# Side-chain chemistry at a minibinder interface with a phage XkdN-like protein

The site on the phage XkdN-like protein from Clostridia posed a mixed chemical problem. Its helices presented leucine, valine and alanine side chains, while the adjoining loops presented acidic groups and exposed backbone. A binder had to cover nonpolar surface while accommodating polar groups that are costly to remove from water.

Target sequence: MAKIIDITDKLNFEQKPQIKIKDTVLTVNDEAVALLEILPKLNGNVTPETISDMCNILFDESEMQKLKKLKLNFEDFTTLVQSAVELVAGGEEPGETATLATT

Starting minibinder, 81 residues: SSEEEADERLARRLLPQFRRLRRIAERLPEDSSKEIRQRLRNAETIFRIYLKLKKRGAPEAAREGLRIFERVLDEIEEELQ

Predicted starting complex, target first:
Amino acid sequence: MAKIIDITDKLNFEQKPQIKIKDTVLTVNDEAVALLEILPKLNGNVTPETISDMCNILFDESEMQKLKKLKLNFEDFTTLVQSAVELVAGGEEPGETATLATT
Amino acid sequence: SSEEEADERLARRLLPQFRRLRRIAERLPEDSSKEIRQRLRNAETIFRIYLKLKKRGAPEAAREGLRIFERVLDEIEEELQ
Repeated sequence: MAKIIDITDKLNFEQKPQIKIKDTVLTVNDEAVALLEILPKLNGNVTPETISDMCNILFDESEMQKLKKLKLNFEDFTTLVQSAVELVAGGEEPGETATLATT
Repeated sequence: SSEEEADERLARRLLPQFRRLRRIAERLPEDSSKEIRQRLRNAETIFRIYLKLKKRGAPEAAREGLRIFERVLDEIEEELQ
């Protein structure tokens, strides 16, 4: 007989962060691999290429289709991507930002 | 791990540098400091990613974030001199 084990209770399914723009909700990829790929994009001058690369890291294909329907100009697109980066980088607790601000 | 302890020591040394650079940037005219202020916001984001990766048990990835944080701060400081 095949052995089946259920490990659902042993897993931690964390809800992914989301950005709302009017009636559109975009789910943002906050996986460790995505965060690792974002790091070198923040290490220098922010360029249109850097913004595009981070967008492709943070949004999967289905989210990209939603984003394209918004028809954002470049300035608003850049703002959206930077907001998404800050969202996924934000700590699980608000106090992490205060640590950087205080002391 | 001794590597994680060294990383935490580095982070503690870098935070005063970050705070000092932020204070310096706040005193600069806005027209001449917009890019430096953005780079400091990016550095803060990098440090938050370091904390998140460390909390998620990815110490090697977290170290990469910390090294980038250090490099960005050193570059900003050099430009301000």

All structures and binding changes were computed predictions, with nothing measured in the laboratory.

In the starting model, binder helix 2 lay across target Leu35, Leu39, Leu42 and Ala89. Helix 3 met target Leu39 and Asn43, and helix 1 reached the target's C-terminal tail around Leu100. Each mutant was made from, and compared with, the working design, meaning the best design so far. All edits were to the binder.

## Helix 2 and the target's tail

Versus the starting design, the mutant carrying p.Ile46Gly, p.Lys52Met and p.Arg56Asp was predicted to be the weaker binder, and was discarded. Within helix 2, Gly46 gave up most of isoleucine's contact with target Leu39 and Leu42. Met52 lay against target Leu35 and Ala89 but lacked lysine's hydrogen bond to the Val88 backbone. Asp56 lost arginine's salt bridges to target Glu14 and Asp30, along with its bond to the Asp30 backbone. Any of these losses could have contributed.

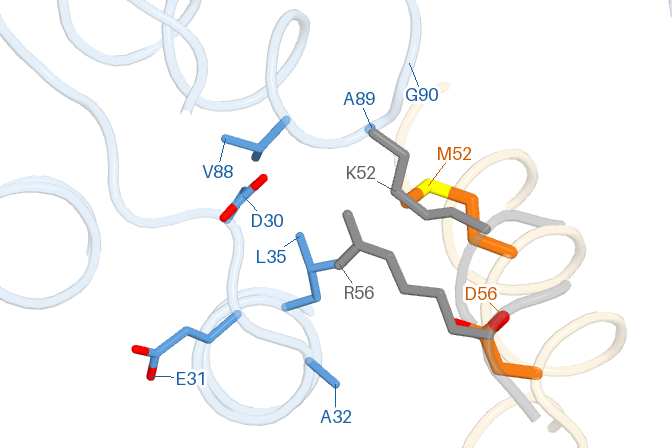
Edits p.Lys52Met and p.Arg56Asp, with old side chains in gray, new ones in orange, and target residues including Asp30, Leu35 and Val88 in blue. Only one of the repeated predictions is pictured each time, with dashes for its possible hydrogen bonds; only those that persist from model to model count as bonds in the text.

The pair p.Phe47Leu and p.Glu64Gln was an affinity-reducing change in the model and was not kept. Leu47 in helix 2 retained contact with target Leu100, and Gln64 in helix 3 settled against target Leu36. However, binder Phe18 left target Leu100 and binder Arg19 lost its hydrogen bonds to the tail, suggesting a looser hold there despite some new contacts.

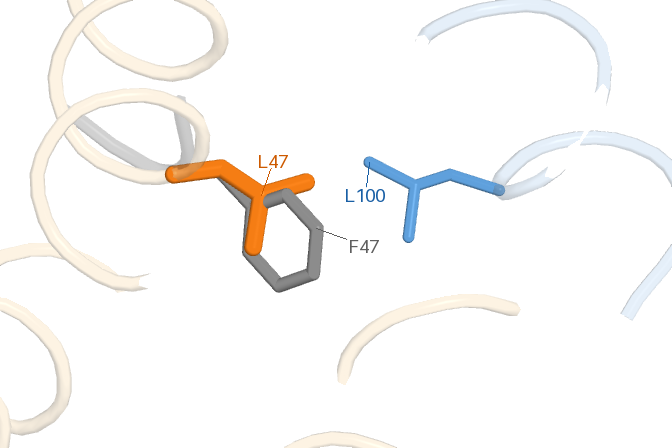
Edit p.Phe47Leu beside target Leu100.

Predicted binding dropped with p.Asn42Thr and p.Glu44Phe, so the starting design stood. In helix 2, Thr42 only grazed the target, as asparagine had, while Phe44 met target Pro94 in place of Leu100. Tail contacts from binder Phe18 and Arg19 again disappeared, although neither edit could be singled out as the cause.

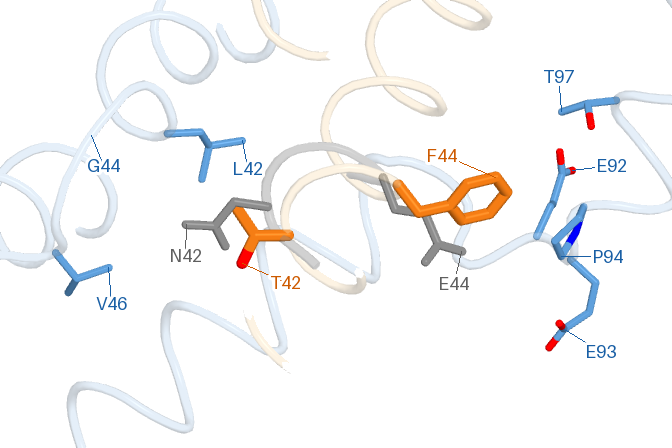
Edits p.Glu44Phe and p.Asn42Thr with target Leu42, Val46 and Pro94.

The mutant combining p.Phe18Leu, p.Phe47Trp and p.Ile49Thr was predicted to be a far weaker binder and was rejected. Both original phenylalanines had rested on target Leu100, and the isoleucine had bridged target Leu39 and Ala89. The mutant could not be placed reliably on the target, so no new contacts could be read. A polar threonine facing nonpolar surface was one possible liability.

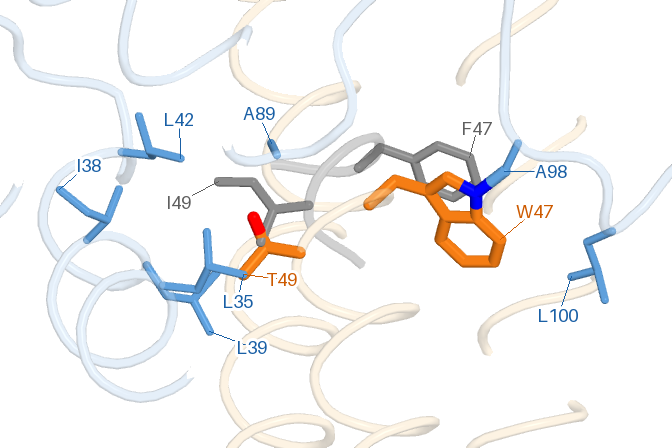
Edits p.Ile49Thr and p.Phe47Trp with target Leu39, Ala89 and Leu100.

## The target's helical face and glycine-rich loop

Together, p.Phe18Trp and p.Leu53Phe enhanced computed affinity, and both entered the working design. Phe53 in helix 2 kept leucine's contacts with target Ala32 and Leu35 and extended to Leu36. Trp18 in helix 1 lay against target Pro94 instead of Leu100, and binder Arg48 also reached that proline, while binder Arg19 lost its bonds to the tail. The larger rings plausibly covered more nonpolar surface, though their contributions were not separated.

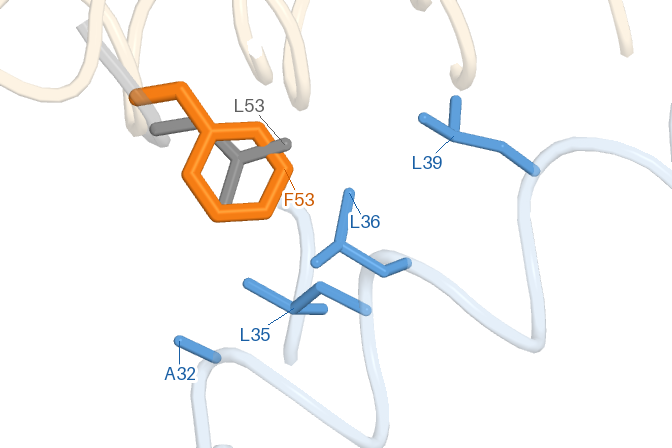
Edit p.Leu53Phe with target Ala32, Leu35, Leu36 and Leu39.

Given p.Arg48Tyr and p.Ile49Val, modelled binding dropped sharply, and neither edit was retained. Binder Arg48 had donated hydrogen bonds to the backbone of target Gly90, Gly91 and Glu92. Tyrosine offered only packing, against target Ala89, Gly91 and Leu100, and the binder shifted position. Val49 still touched target Leu39 and Ala89. Arginine's guanidinium group can engage several carbonyls at once, which probably suited this loop better than a phenol ring.

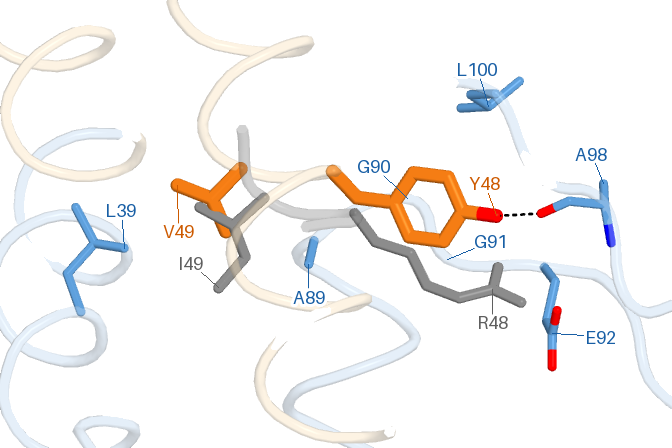
Edits p.Arg48Tyr and p.Ile49Val with target Leu39 and Ala89 through Glu92.

Versus the working design, the mutant with p.Asn42Phe and p.Arg48Met was predicted to bind far more weakly, and was set aside. Phe42 reached beyond target Leu42 to Val46, Ile51, Met54 and Gln82, but Met48 could not hydrogen bond to the loop. Binder Thr45, Ile46 and Phe53 also lost contacts with the helical face. The added packing apparently failed to offset these losses, and may have caused some of them.

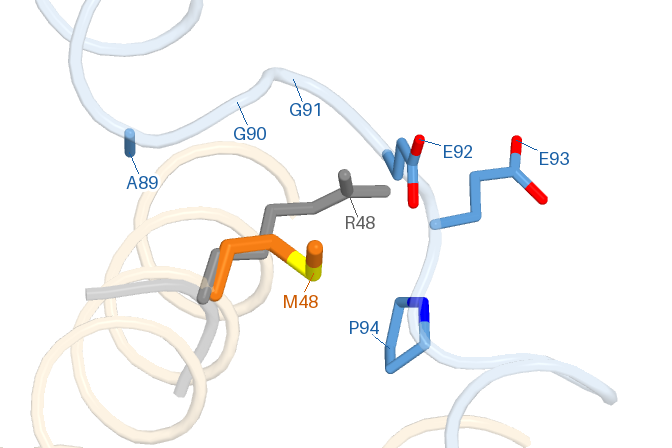
Edit p.Arg48Met beside target Ala89 through Pro94.

The combination of p.Asn42Gln and p.Phe53Leu reduced predicted affinity and was not adopted. Gln42 exchanged packing against target Leu42 for a hydrogen bond to the Gly44 backbone, while the restored Leu53 no longer reached target Leu36. This supported a role for the phenylalanine ring, although the edit at binder position 42 remained an alternative explanation.

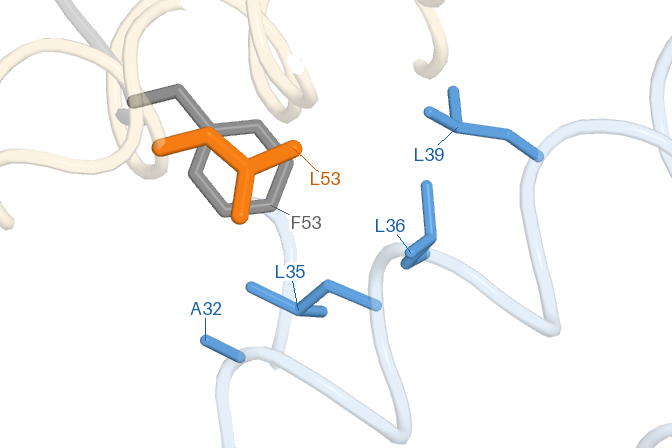
Edit p.Phe53Leu with target Ala32, Leu35 and Leu36.

With p.Leu15Phe and p.Leu51Trp, computed binding stayed about level, and the working design was unchanged. Neither leucine had engaged the target firmly. Phe15 in helix 1 now met target Ala98 and Ala101, and Trp51 in helix 2 met target Thr97 and Leu100. The cost of ordering a presumably flexible tail may have cancelled the benefit of covering it.

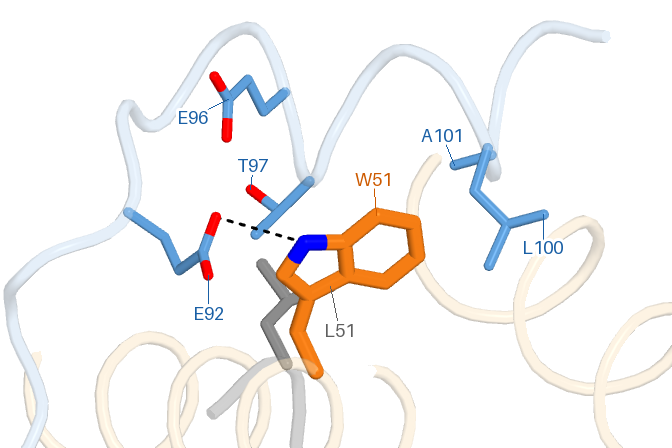
Edit p.Leu51Trp with target Thr97, Leu100 and Ala101.

The mutant carrying p.Thr45Ile, p.Leu51Arg and p.Glu64Val was predicted to be the stronger binder and became the working design. Threonine had contacted target Leu42, whereas Ile45 also spanned to target Val85 and Glu86. In helix 3, Val64 rested on target Leu36, replacing a glutamate that had only skimmed Leu39. Arg51 lightly touched target Glu92 and Pro94, and helix 1 gained loop contacts. A better nonpolar match to the target's helices was a reasonable explanation, but no edit was isolated.

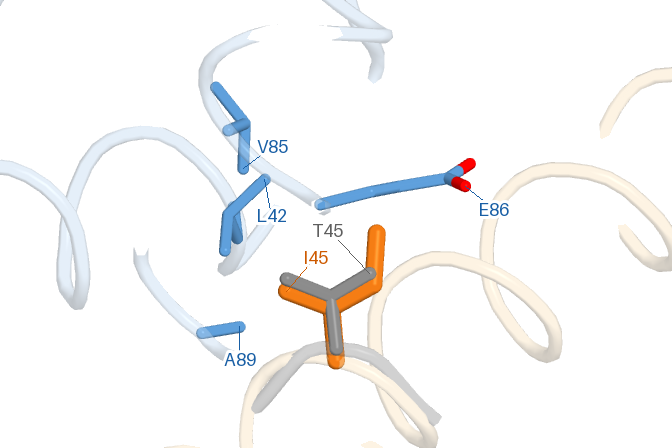
Edit p.Thr45Ile with target Leu42, Val85, Glu86 and Ala89.

Introducing p.Glu35Leu and p.Ile49Val lowered modelled affinity, so both were dropped. Binder position 35 remained at the fringe of target Asn45, and Val49 kept isoleucine's partners, target Leu39 and Ala89. A salt bridge from binder Arg23 to target Glu96 disappeared. The contacts explained little, although valine, one carbon smaller, may have filled the space less completely.

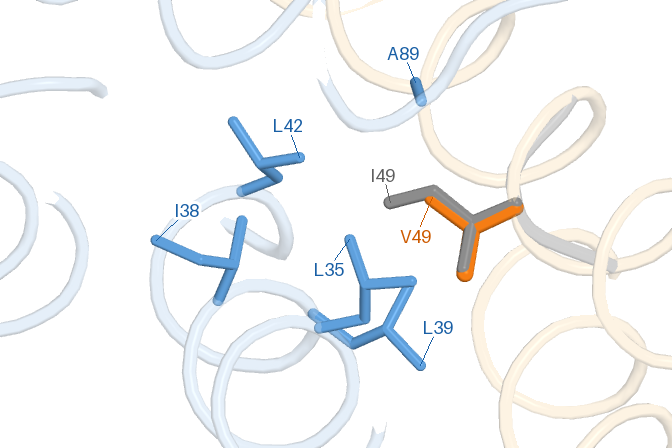
Edit p.Ile49Val with target Leu35, Leu39, Leu42 and Ala89.

## The end of helix 2 and the flanking helices

Predicted binding rose with p.Ala58Glu and p.Glu75Gly, and both were carried forward. Glu58, in the loop after helix 2, brushed target Ala32 where alanine had made no lasting contact. Position 75 in helix 3 engaged the target neither before nor after. Elsewhere, binder Arg48 and Lys52 gained packing with target Ala89 and Val88, respectively, and binder Arg56 bonded to the target's Asp30 backbone. Binder Arg23 lost its salt bridge here too, which argued against that bridge being essential. The benefit was presumably indirect.

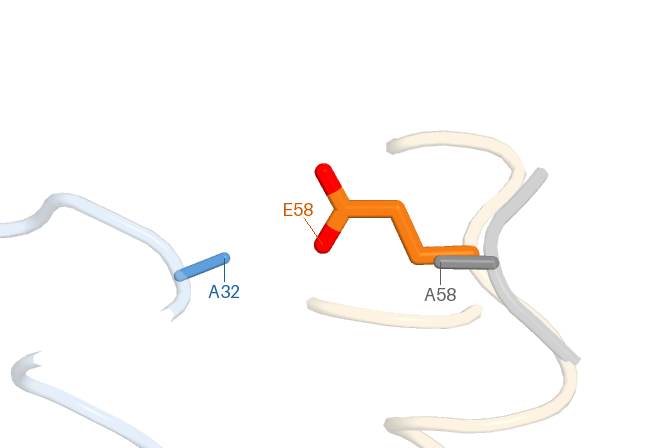
Edit p.Ala58Glu beside target Ala32.

The mutant with p.Lys55Glu and p.Val72Thr was expected to be about as good a binder as the working design, which stayed in place. Position 55 in helix 2 had no stable partner with either charge. Thr72 in helix 3 replaced valine's packing against target Asn43 with a hydrogen bond, while binder Lys52 lost contacts with target Leu35 and Val88. The new bond may have merely replaced one to water.

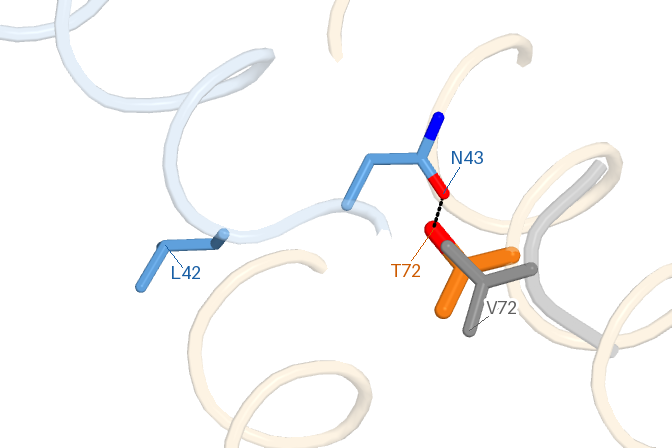
Edit p.Val72Thr with target Leu42 and Asn43.

The set p.Phe53Tyr, p.Arg56His and p.Ile68Met greatly reduced computed affinity and was rejected. Tyr53 still lay against target Leu35 and Leu36 and formed hydrogen bonds to the backbone of Ala32 and Leu36. His56 lost arginine's salt bridge and backbone bond to target Asp30, while Met68 in helix 3 added target Pro40 to isoleucine's contacts. Burying a hydroxyl against a helix whose backbone was largely satisfied already may have been costly, but the other edits could have shared responsibility.

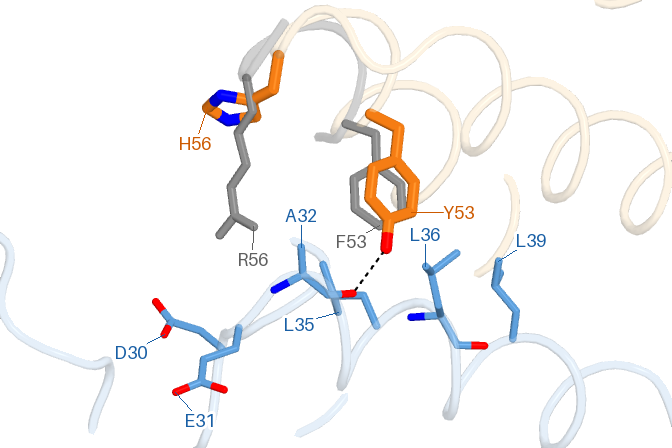
Edits p.Phe53Tyr and p.Arg56His with target Asp30, Ala32, Leu35 and Leu36.

Given p.Glu35Asp and p.Arg56Trp, modelled binding stayed roughly level, and neither was adopted. Asp35, like glutamate, hardly reached target Asn45. Trp56 gave up the polar bonds to target Asp30 but covered Ala32 and Leu35. The salt bridge therefore appeared replaceable when the new side chain supplied packing, which aspartate and histidine had not.

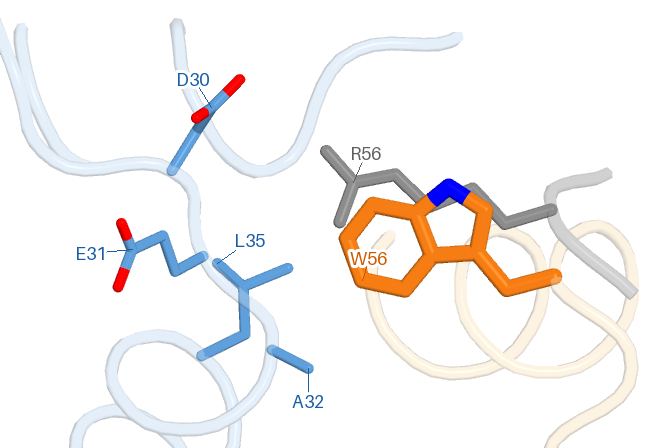
Edit p.Arg56Trp with target Asp30, Glu31, Ala32 and Leu35.

The mutant bearing p.Lys54Arg and p.Lys55His was predicted to bind about equally well and was not retained. Neither helix 2 position held a persistent target contact before or after, consistent with tolerance there. Binder Lys52 lost its interactions with target Val88 at no evident cost.

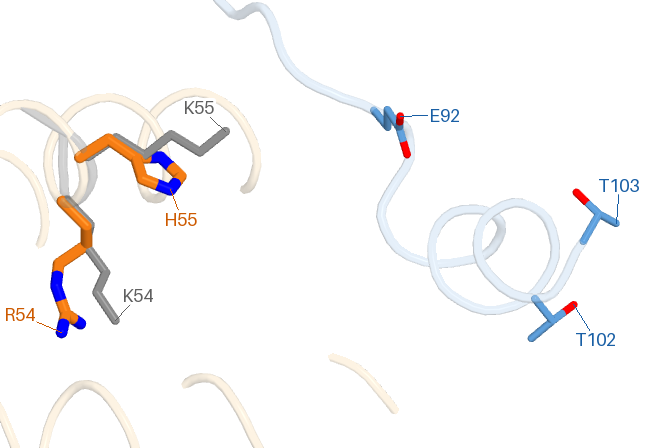
Edits p.Lys54Arg and p.Lys55His with target Glu92, Thr102 and Thr103.

The edits p.Glu26Leu, p.Arg27Ala and p.Arg67Gln were approximately affinity-neutral in the model and left the working design unchanged. Positions 26 and 27 in helix 1 and position 67 in helix 3 lay outside the interface in both forms, which probably explained why removing their charges mattered little.

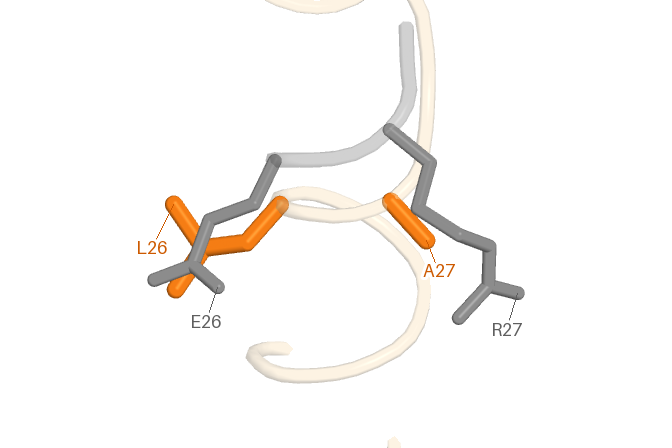
Edits p.Glu26Leu and p.Arg27Ala, with no target residue near enough to be drawn.

## The interface as a whole

The best design overall carried p.Phe18Trp, p.Thr45Ile, p.Leu51Arg, p.Leu53Phe, p.Ala58Glu, p.Glu64Val and p.Glu75Gly. It was predicted to bind far better than the starting design, and its interface was modelled with confidence.

Final sequence: SSEEEADERLARRLLPQWRRLRRIAERLPEDSSKEIRQRLRNAEIIFRIYRKFKKRGEPEAARVGLRIFERVLDGIEEELQ

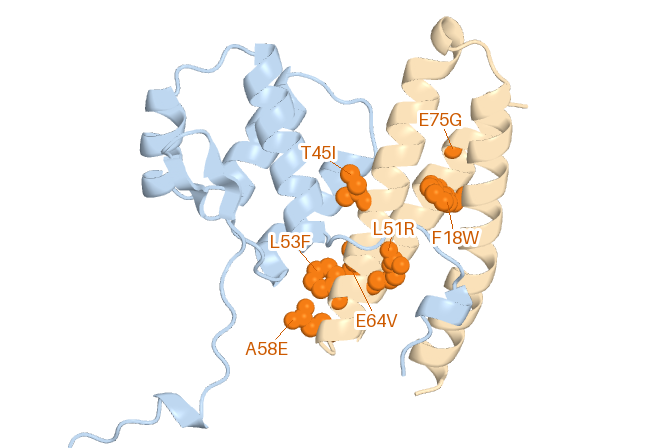
The final complex, with the target in pale blue, the binder in pale orange and side chains that differ from the start as orange spheres.

The predictions favored a nonpolar stripe along binder helix 2. Ile45, Ile46 and Ile49 covered target Leu39, Leu42, Val85 and Ala89, and the aromatic Phe53 covered target Ala32, Leu35 and Leu36. Aliphatic side chains at binder positions 61, 64, 68 and 72 extended this surface over target Leu36, Leu39 and Asn43, while binder Trp18 rested on target Pro94.

At the polar borders, the predictions favored long hydrogen-bond donors. Chief among them was binder Arg48, which in the final model engaged the backbone of target Glu86 and Gly90. Binder Arg51 and Lys52 bonded to the backbone of target Glu92 and Val88, respectively. Binder position 56 accepted either arginine paired with target Asp30 or tryptophan lying on the adjacent helix.

The predictions disfavored mutants that replaced binder Arg48 or Asn42, shortened Ile46 or Ile49, exchanged Phe53 for leucine or tyrosine, or left position 56 without a partner. Extra aromatic contact with the end of the target's tail brought no predicted gain. Because every mutant combined edits, these preferences remained inferences about the individual positions.